Researcher: What is the target, and what are we starting from?

Modeller: It is an L7Ae/L30e/S12e/Gadd45 family protein from a Nanoarchaeota archaeon, perhaps one domain of it. The family is best known for RNA-binding proteins. The binder is a nanobody.

Researcher: Here are both sequences, each numbered sequentially along the chain rather than by an antibody scheme.
Target: MSLTELKKALKEKTITFGTEKTLKMLRDGKAKKVFISSNCPEATKETIEYYVKLNNIDLIKLRIPNDEIGLTCKKQFGISVLCY
Starting nanobody: QVQLVESGGGVVQTGDSLMLSCTVSGHHFSTFDMGWFRQTPRKQREFVAAIGGRGRRAIYGNSVKGRFTVSRDNAKNMVYLRMNSLKPEDTAVYFCAVIADADSPGSFLEGAAYWGQGTQVTVSS

Modeller: The target's site is mostly loops with helix ends beside them. One loop runs from K75 to S80, with F77 as its greasy centre. Around it lie F17, G18, N39, P41 and P65, the helix residues T19, E20, K21, N66 and D67, and V81 on a strand. The site therefore offers an aromatic ring, exposed backbone, two lysines and a polar edge.

Researcher: How far can the verdicts be trusted?

Modeller: Structures and outcomes alike are computed: a prediction model's interface score ranks each candidate, and no assay has been done. Whether any of them really binds is unknown.

Researcher: The starting design is the first reference. What happens with A100Y/D101T, both in CDR3?

Modeller: The candidate is strongly disfavored by the calculation, so the reference stays. A100 sits against the target's P41, and its backbone hydrogen-bonds to N66 and S80. The D101 side chain bonds to T19 and to the backbone of T19, S80 and V81. The model cannot place the new side chains reliably. Threonine lacks aspartate's charge and tyrosine is far bulkier than alanine, but the pair cannot be separated.

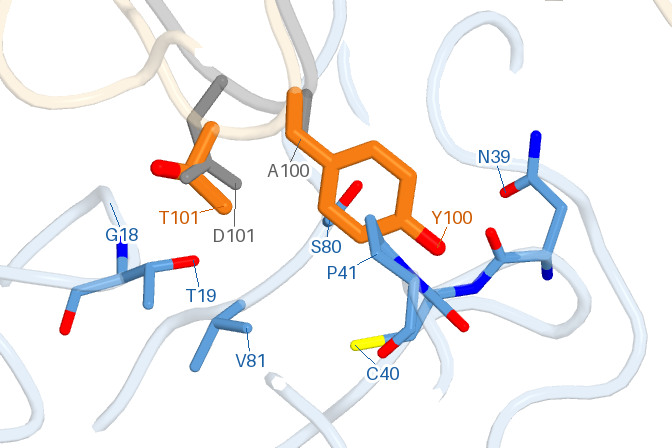
A100Y/D101T laid onto the earlier pose, with old side chains gray, new ones orange and target residues, including P41, T19 and S80, blue. These views use one predicted model apiece and draw its polar contacts as dashes; the text goes by what most predictions agree on, which may be fewer bonds.

Researcher: Next, A100Q/E110D, also in CDR3.

Modeller: It is inferior by the score, and the reference is unchanged. Q100 keeps the contacts of A100 with the target's P41, N66 and S80. D110 now rests on the target's E20, which E110 only grazed. The visible loss is in CDR1, where H28, T31 and F32 all let go of the target's N39. The contacts don't show why either mutation would cause that.

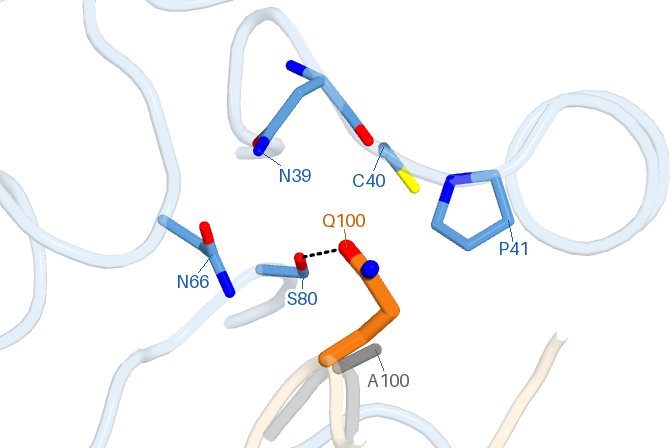
A100Q beside the target's P41, N66 and S80.

Researcher: Moving to CDR2, what about G52R/I59V?

Modeller: The score hardly moves, so the reference is kept. R52 gains a side-chain hydrogen bond to the backbone of the target's Q76 and lies against F77, which G52 only brushed. V59 still covers F77, as I59 did. Binder E110 also settles on the target's E20, while H28 loses N39. Perhaps the gains and losses offset each other.

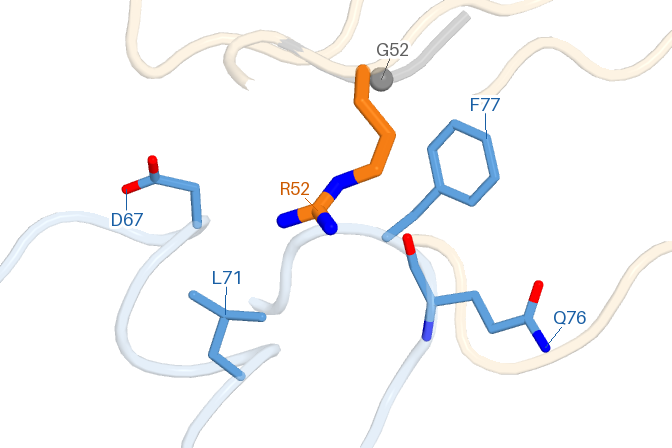
G52R near the target's Q76 and F77.

Researcher: D33E in CDR1 keeps the charge. Does that matter?

Modeller: It is predicted to destabilize the complex severely, and the reference stands. D33 contacts the target's F77, and its side chain hydrogen-bonds to the backbone of G78. E33 has no dependable position in the model. With the charge unchanged, glutamate's extra length is the likely problem.

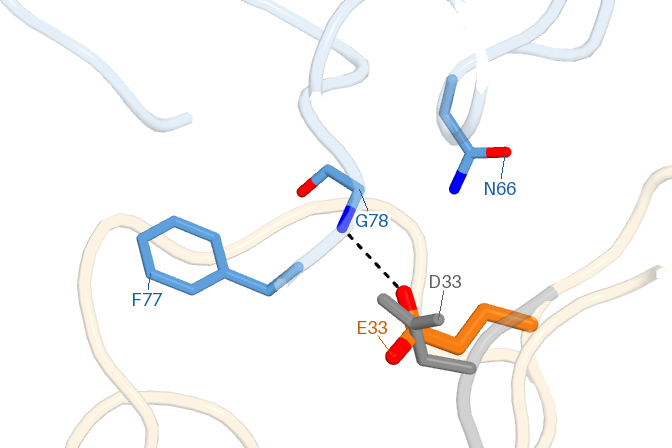
D33E facing the target's F77 and G78.

Researcher: And D33N/D103K, spanning CDR1 and CDR3?

Modeller: This candidate is expected to reduce affinity, so nothing is carried forward. D33 has the role just described, while D103 forms a salt bridge with the target's K21 and touches F17 and K75. Neither replacement is placed with confidence. Lysine at 103 brings positive charge towards two target lysines, a plausible source of repulsion, though N33 may share the blame.

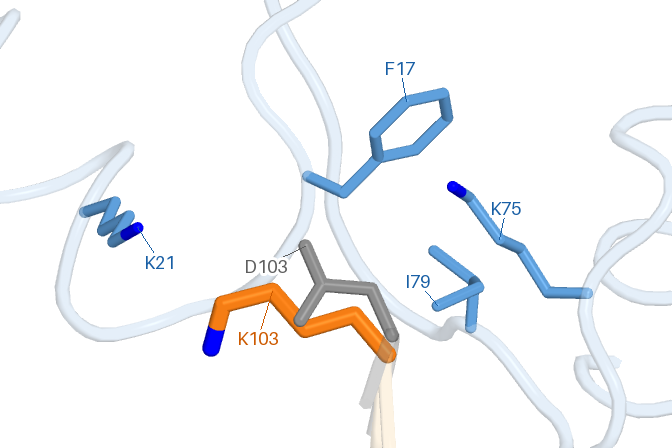
D103K near the target's F17, K21 and K75.

Researcher: S104R is next door in CDR3.

Modeller: It is neutral by the score, and the reference remains. S104 has no steady contact with the target, so little is lost. R104 comes near the target's K21, where like charges offer no obvious benefit.

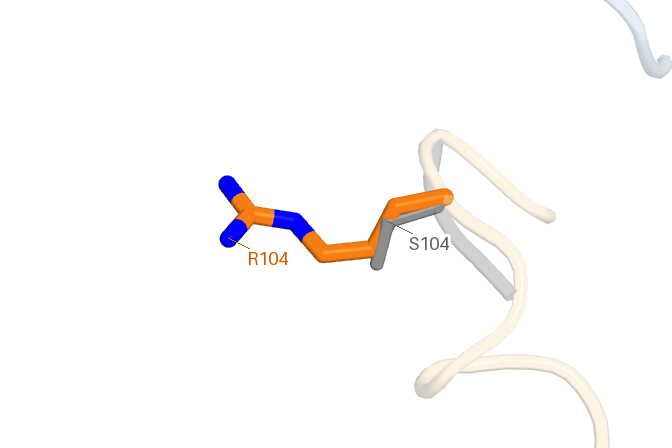
S104R in CDR3, with no target residue close enough to be drawn.

Researcher: T31I in CDR1?

Modeller: The calculation disfavors it heavily; the reference holds. T31 hydrogen-bonds to the target's N39 and packs against P65 and D67. I31 cannot be placed reliably. Isoleucine's side chain is nonpolar and cannot form hydrogen bonds, which probably suits this polar edge badly.

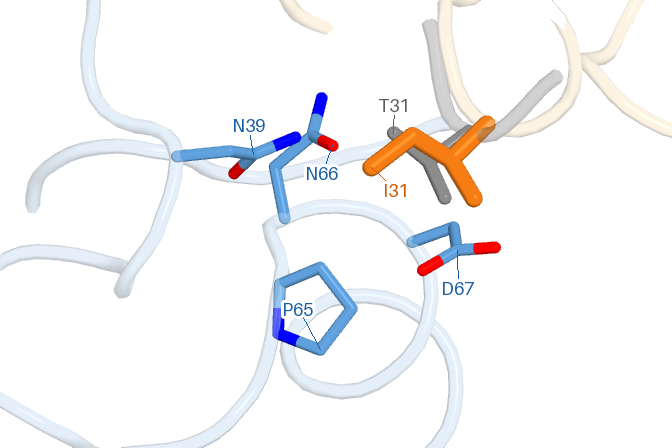
T31I laid onto the earlier pose, near the target's N39, P65 and D67.

Researcher: Now F32L/R57K, one mutation in CDR1 and one in CDR2.

Modeller: A large predicted loss of affinity, and no change of reference. F32 lies on the target's N39, while the R57 side chain packs on Q76 and bonds to its backbone. Both new side chains lack a trustworthy position. Leucine gives up the aromatic ring and lysine has a smaller polar head than arginine, but which one matters is unresolved.

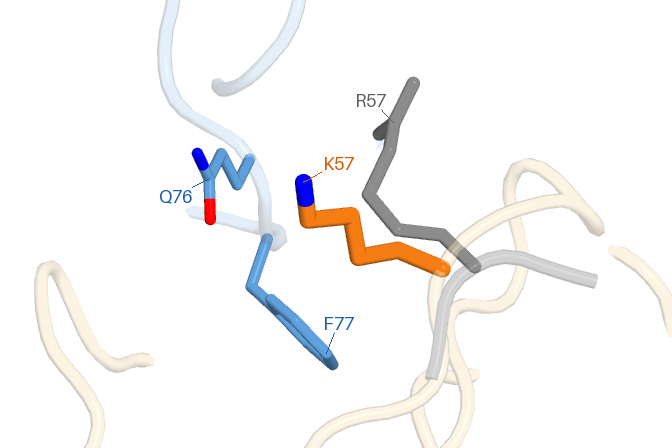
R57K near the target's Q76 and F77.

Researcher: What does A102P do in CDR3?

Modeller: It is far inferior by the score, leaving the reference in place. A102 pairs backbone to backbone with the target's G78, and P102 has no reliable placement. Proline's ring restricts the backbone, which may spoil that pairing.

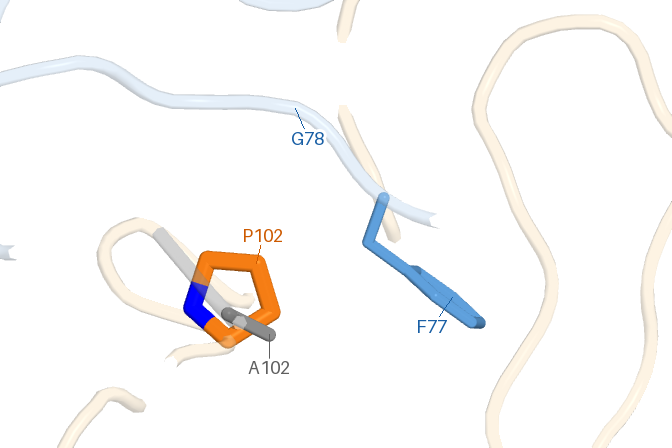
A102P opposite the target's F77 and G78.

Researcher: Then I51L/A102S, in CDR2 and CDR3?

Modeller: Roughly level with the reference, which is retained. S102 preserves the backbone pairing with the target's G78, consistent with a small side chain being tolerated there. L51 gives up only I51's faint touch on F77, and binder E110 gains contact with the target's E20.

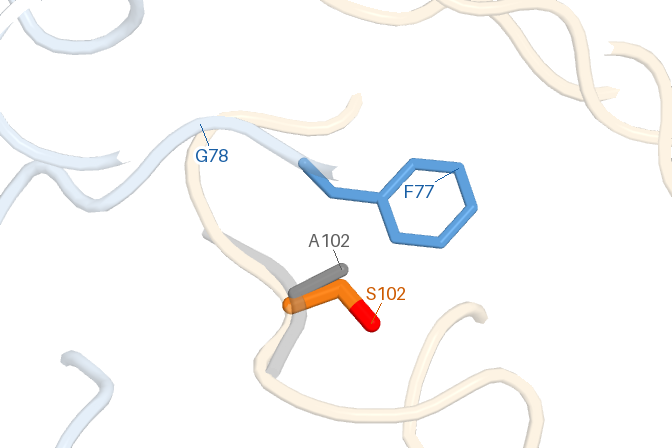
A102S opposite the target's F77 and G78.

Researcher: G52L/S107E, again across CDR2 and CDR3?

Modeller: This one is predicted to stabilize the complex and becomes the new reference. L52 packs on the target's F77, and E107 forms a salt bridge with K21, where S107 had no steady contact. Binder P105 also reaches F77, while D33 loses its packing there. Greasy contact and opposite charge both suit their surroundings, but the two mutations came together, so neither earns the credit alone.

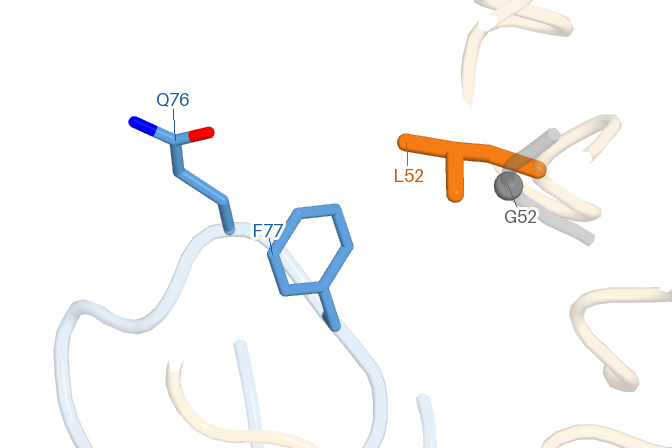
G52L near the target's Q76 and F77.

Researcher: On that reference, F108L/A112V in CDR3?

Modeller: It is superior by the score and replaces the reference. L108 stays on the target's F77, as F108 did, and V112 has no steady contact, like A112. The changes are elsewhere: T31 bonds to the target's N66, F32 packs on N66 and D103 on F17. In exchange, R57 loses its bond to Q76 and D103 its packing on K75. The contacts don't reveal which mutation drives the improvement.

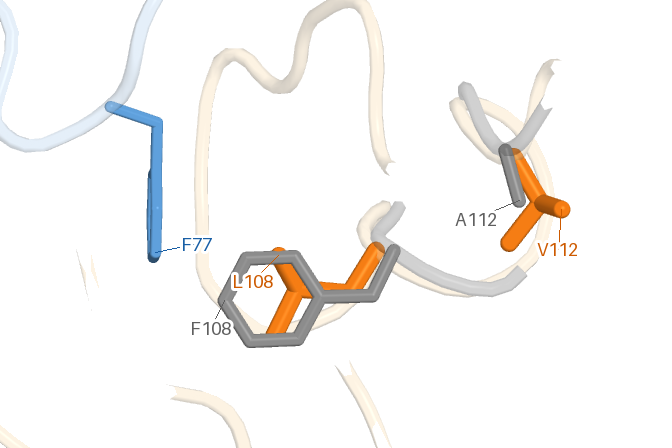
F108L/A112V near the target's F77.

Researcher: I99Y/D103Q, both CDR3?

Modeller: Strongly disfavored, so the reference stays. D103 now has salt bridges with both K21 and K75 of the target; Q103 loses them and shifts onto F77. Y99 drops I99's light touch on N66. T31 loses P65, L52 loses F77, and A100 loses its backbone bond to N66, despite a few new contacts. Glutamine is neutral and cannot replace a salt bridge, a likely contributor.

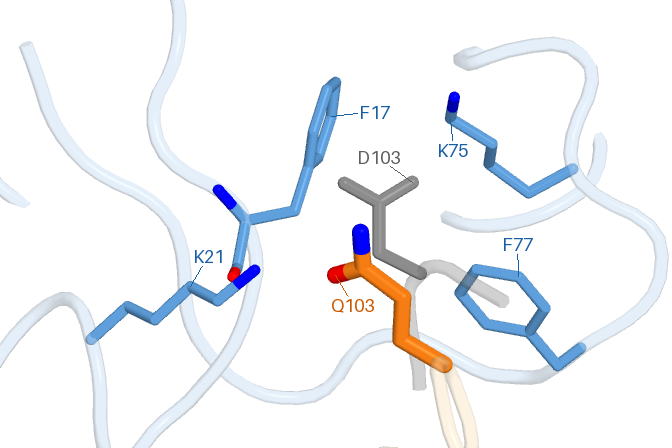
D103Q near the target's F17, K21, K75 and F77.

Researcher: D33E returns, now with I59P in CDR2.

Modeller: It is expected to reduce affinity sharply, and the reference is kept. This time E33 does hold the bond to the backbone of the target's G78. P59 merely grazes F77, which I59 covered, and T31 loses P65, D67 and its bond to N66, gaining only a backbone bond to N39. Proline's smaller greasy surface may contribute, but the mutations are not separated.

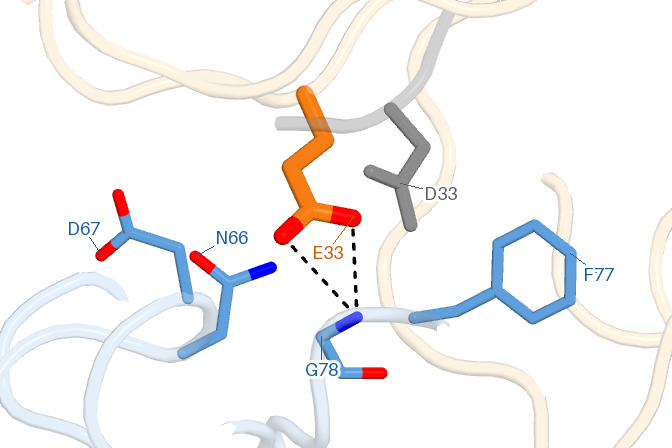
D33E near the target's N66, D67, F77 and G78.

Researcher: D101E/Y114K, in CDR3?

Modeller: A severe drop by the score; the reference is untouched. D101 bonds to the target's T19 and to the backbone of T19, S80 and V81, while Y114 packs on P41. Neither new side chain is placed reliably. E101 keeps the charge but is longer, and K114 loses the aromatic ring; either could be at fault.

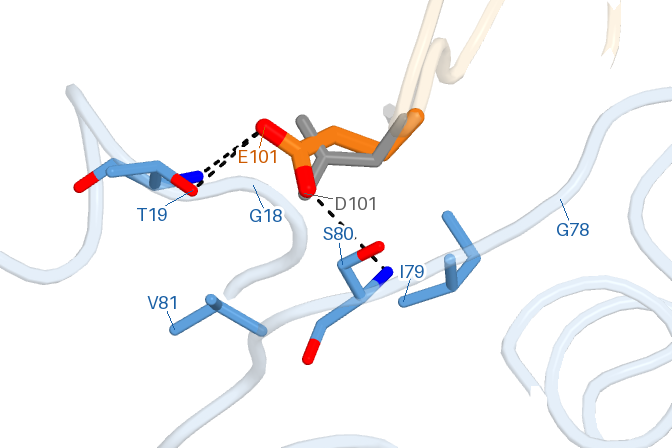
D101E among the target's G18, T19, S80 and V81.

Researcher: F32W/Y114E, in CDR1 and CDR3?

Modeller: The calculation disfavors it, so the reference stands. W32 only skims the target's N39 and N66, where F32 packed, and E114 has just a weak touch on P41 and A43. H28 regains N39, but T31 loses its bond to N66. Glutamate has no ring to lay on P41, which may explain part of the loss.

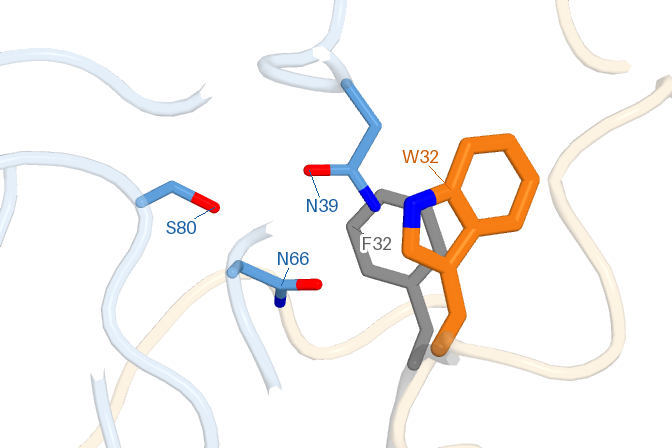
F32W near the target's N39 and N66.

Researcher: G53S in CDR2, on its own?

Modeller: It is predicted to enhance affinity and becomes the reference. G53 had no steady contact, whereas S53 hydrogen-bonds to the target's D67. T31 loses its bond to N66, so the gain has a price. Serine's small polar side chain plausibly suits the acidic D67.

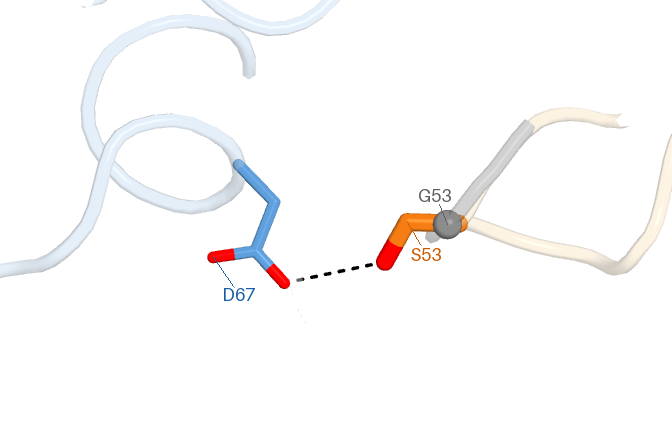
G53S beside the target's D67.

Researcher: With S53 in place, L52F?

Modeller: Inferior by the score, and not carried forward. F52 still packs on the target's F77, but neighbouring S53 loses its bond to D67. The bulkier ring may disturb that neighbour.

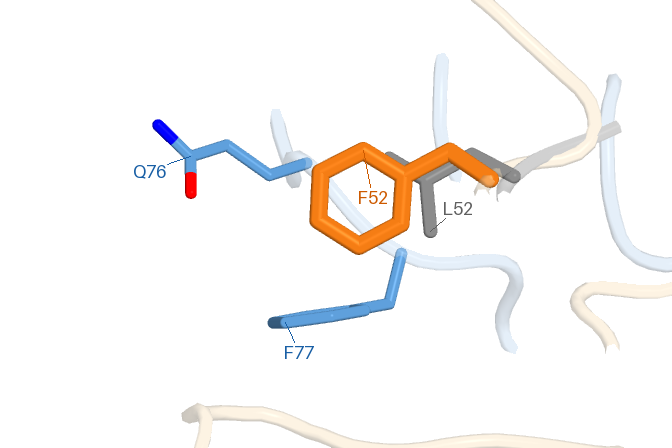
L52F near the target's Q76 and F77.

Researcher: And D101Q, alone in CDR3?

Modeller: It is predicted to destabilize the complex badly, so the reference remains. Q101 keeps much of the network, including bonds to the target's T19 and the backbone of S80 and V81, but loses the one to the backbone of T19. Farther off, F32 loses N39, while S53 and R54 lose their bonds to D67. Loss of the negative charge is the simplest suspect.

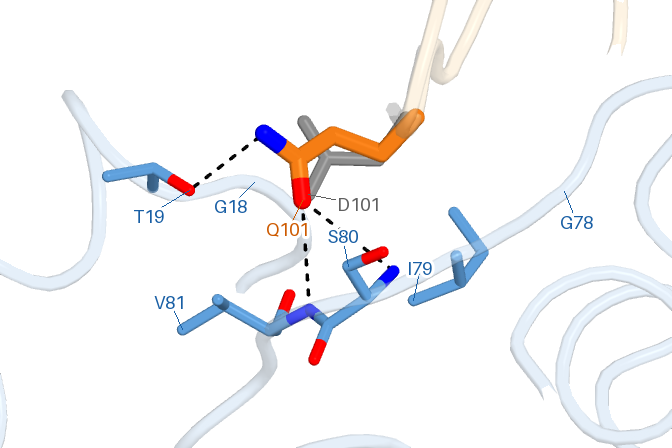
D101Q among the target's G18, T19, S80 and V81.

Researcher: Where does that leave the best design?

Modeller: It is the G53S reference, carrying G52L/G53S/S107E/F108L/A112V relative to the start, and it is far superior by the score to the starting design.
Best design: QVQLVESGGGVVQTGDSLMLSCTVSGHHFSTFDMGWFRQTPRKQREFVAAILSRGRRAIYGNSVKGRFTVSRDNAKNMVYLRMNSLKPEDTAVYFCAVIADADSPGELLEGVAYWGQGTQVTVSS

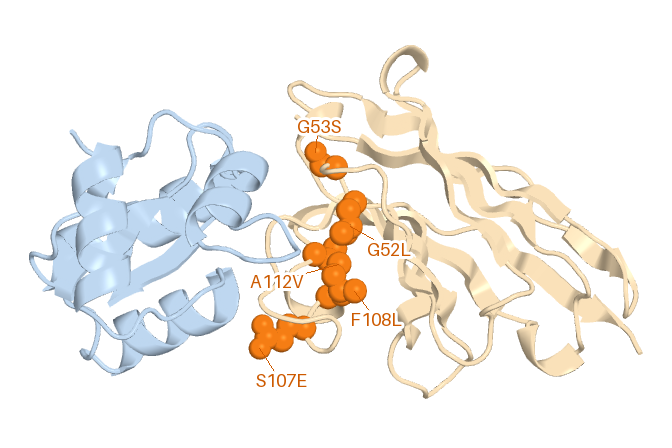
The whole final complex, target pale blue and binder pale orange, with side chains that differ from the start as orange spheres.

Researcher: So what does this target want from a binder?

Modeller: The predictions favor a CDR3 anchored by aspartate at 101, facing the target's T19, S80 and V81; threonine, glutamate and glutamine all fare much worse there, though only glutamine was tried alone. Position 102 wants a small residue that preserves the pairing with G78: proline is heavily disfavored, while serine is tolerated alongside I51L.

Acids suit the lysine side. D103 faces K21 and K75, and both candidates replacing it lose, though each carried a second mutation. E107 adds a salt bridge to K21, in a pair that improves the score.

For F77, moderate greasy side chains look best: L52, I59 and L108. Phenylalanine at 52 is worse, and proline at 59 appears only in a losing pair. Y114 seems to belong on P41, since lysine and glutamate both accompany losses.

At the polar edge, keep T31 near N39 and D67, and S53 on D67. Keep D33 for the backbone of G78, because the longer glutamate fails even when it makes that bond. Above all, avoid swapping an anchoring aspartate for a near look-alike. All of this remains a prediction until binding is measured.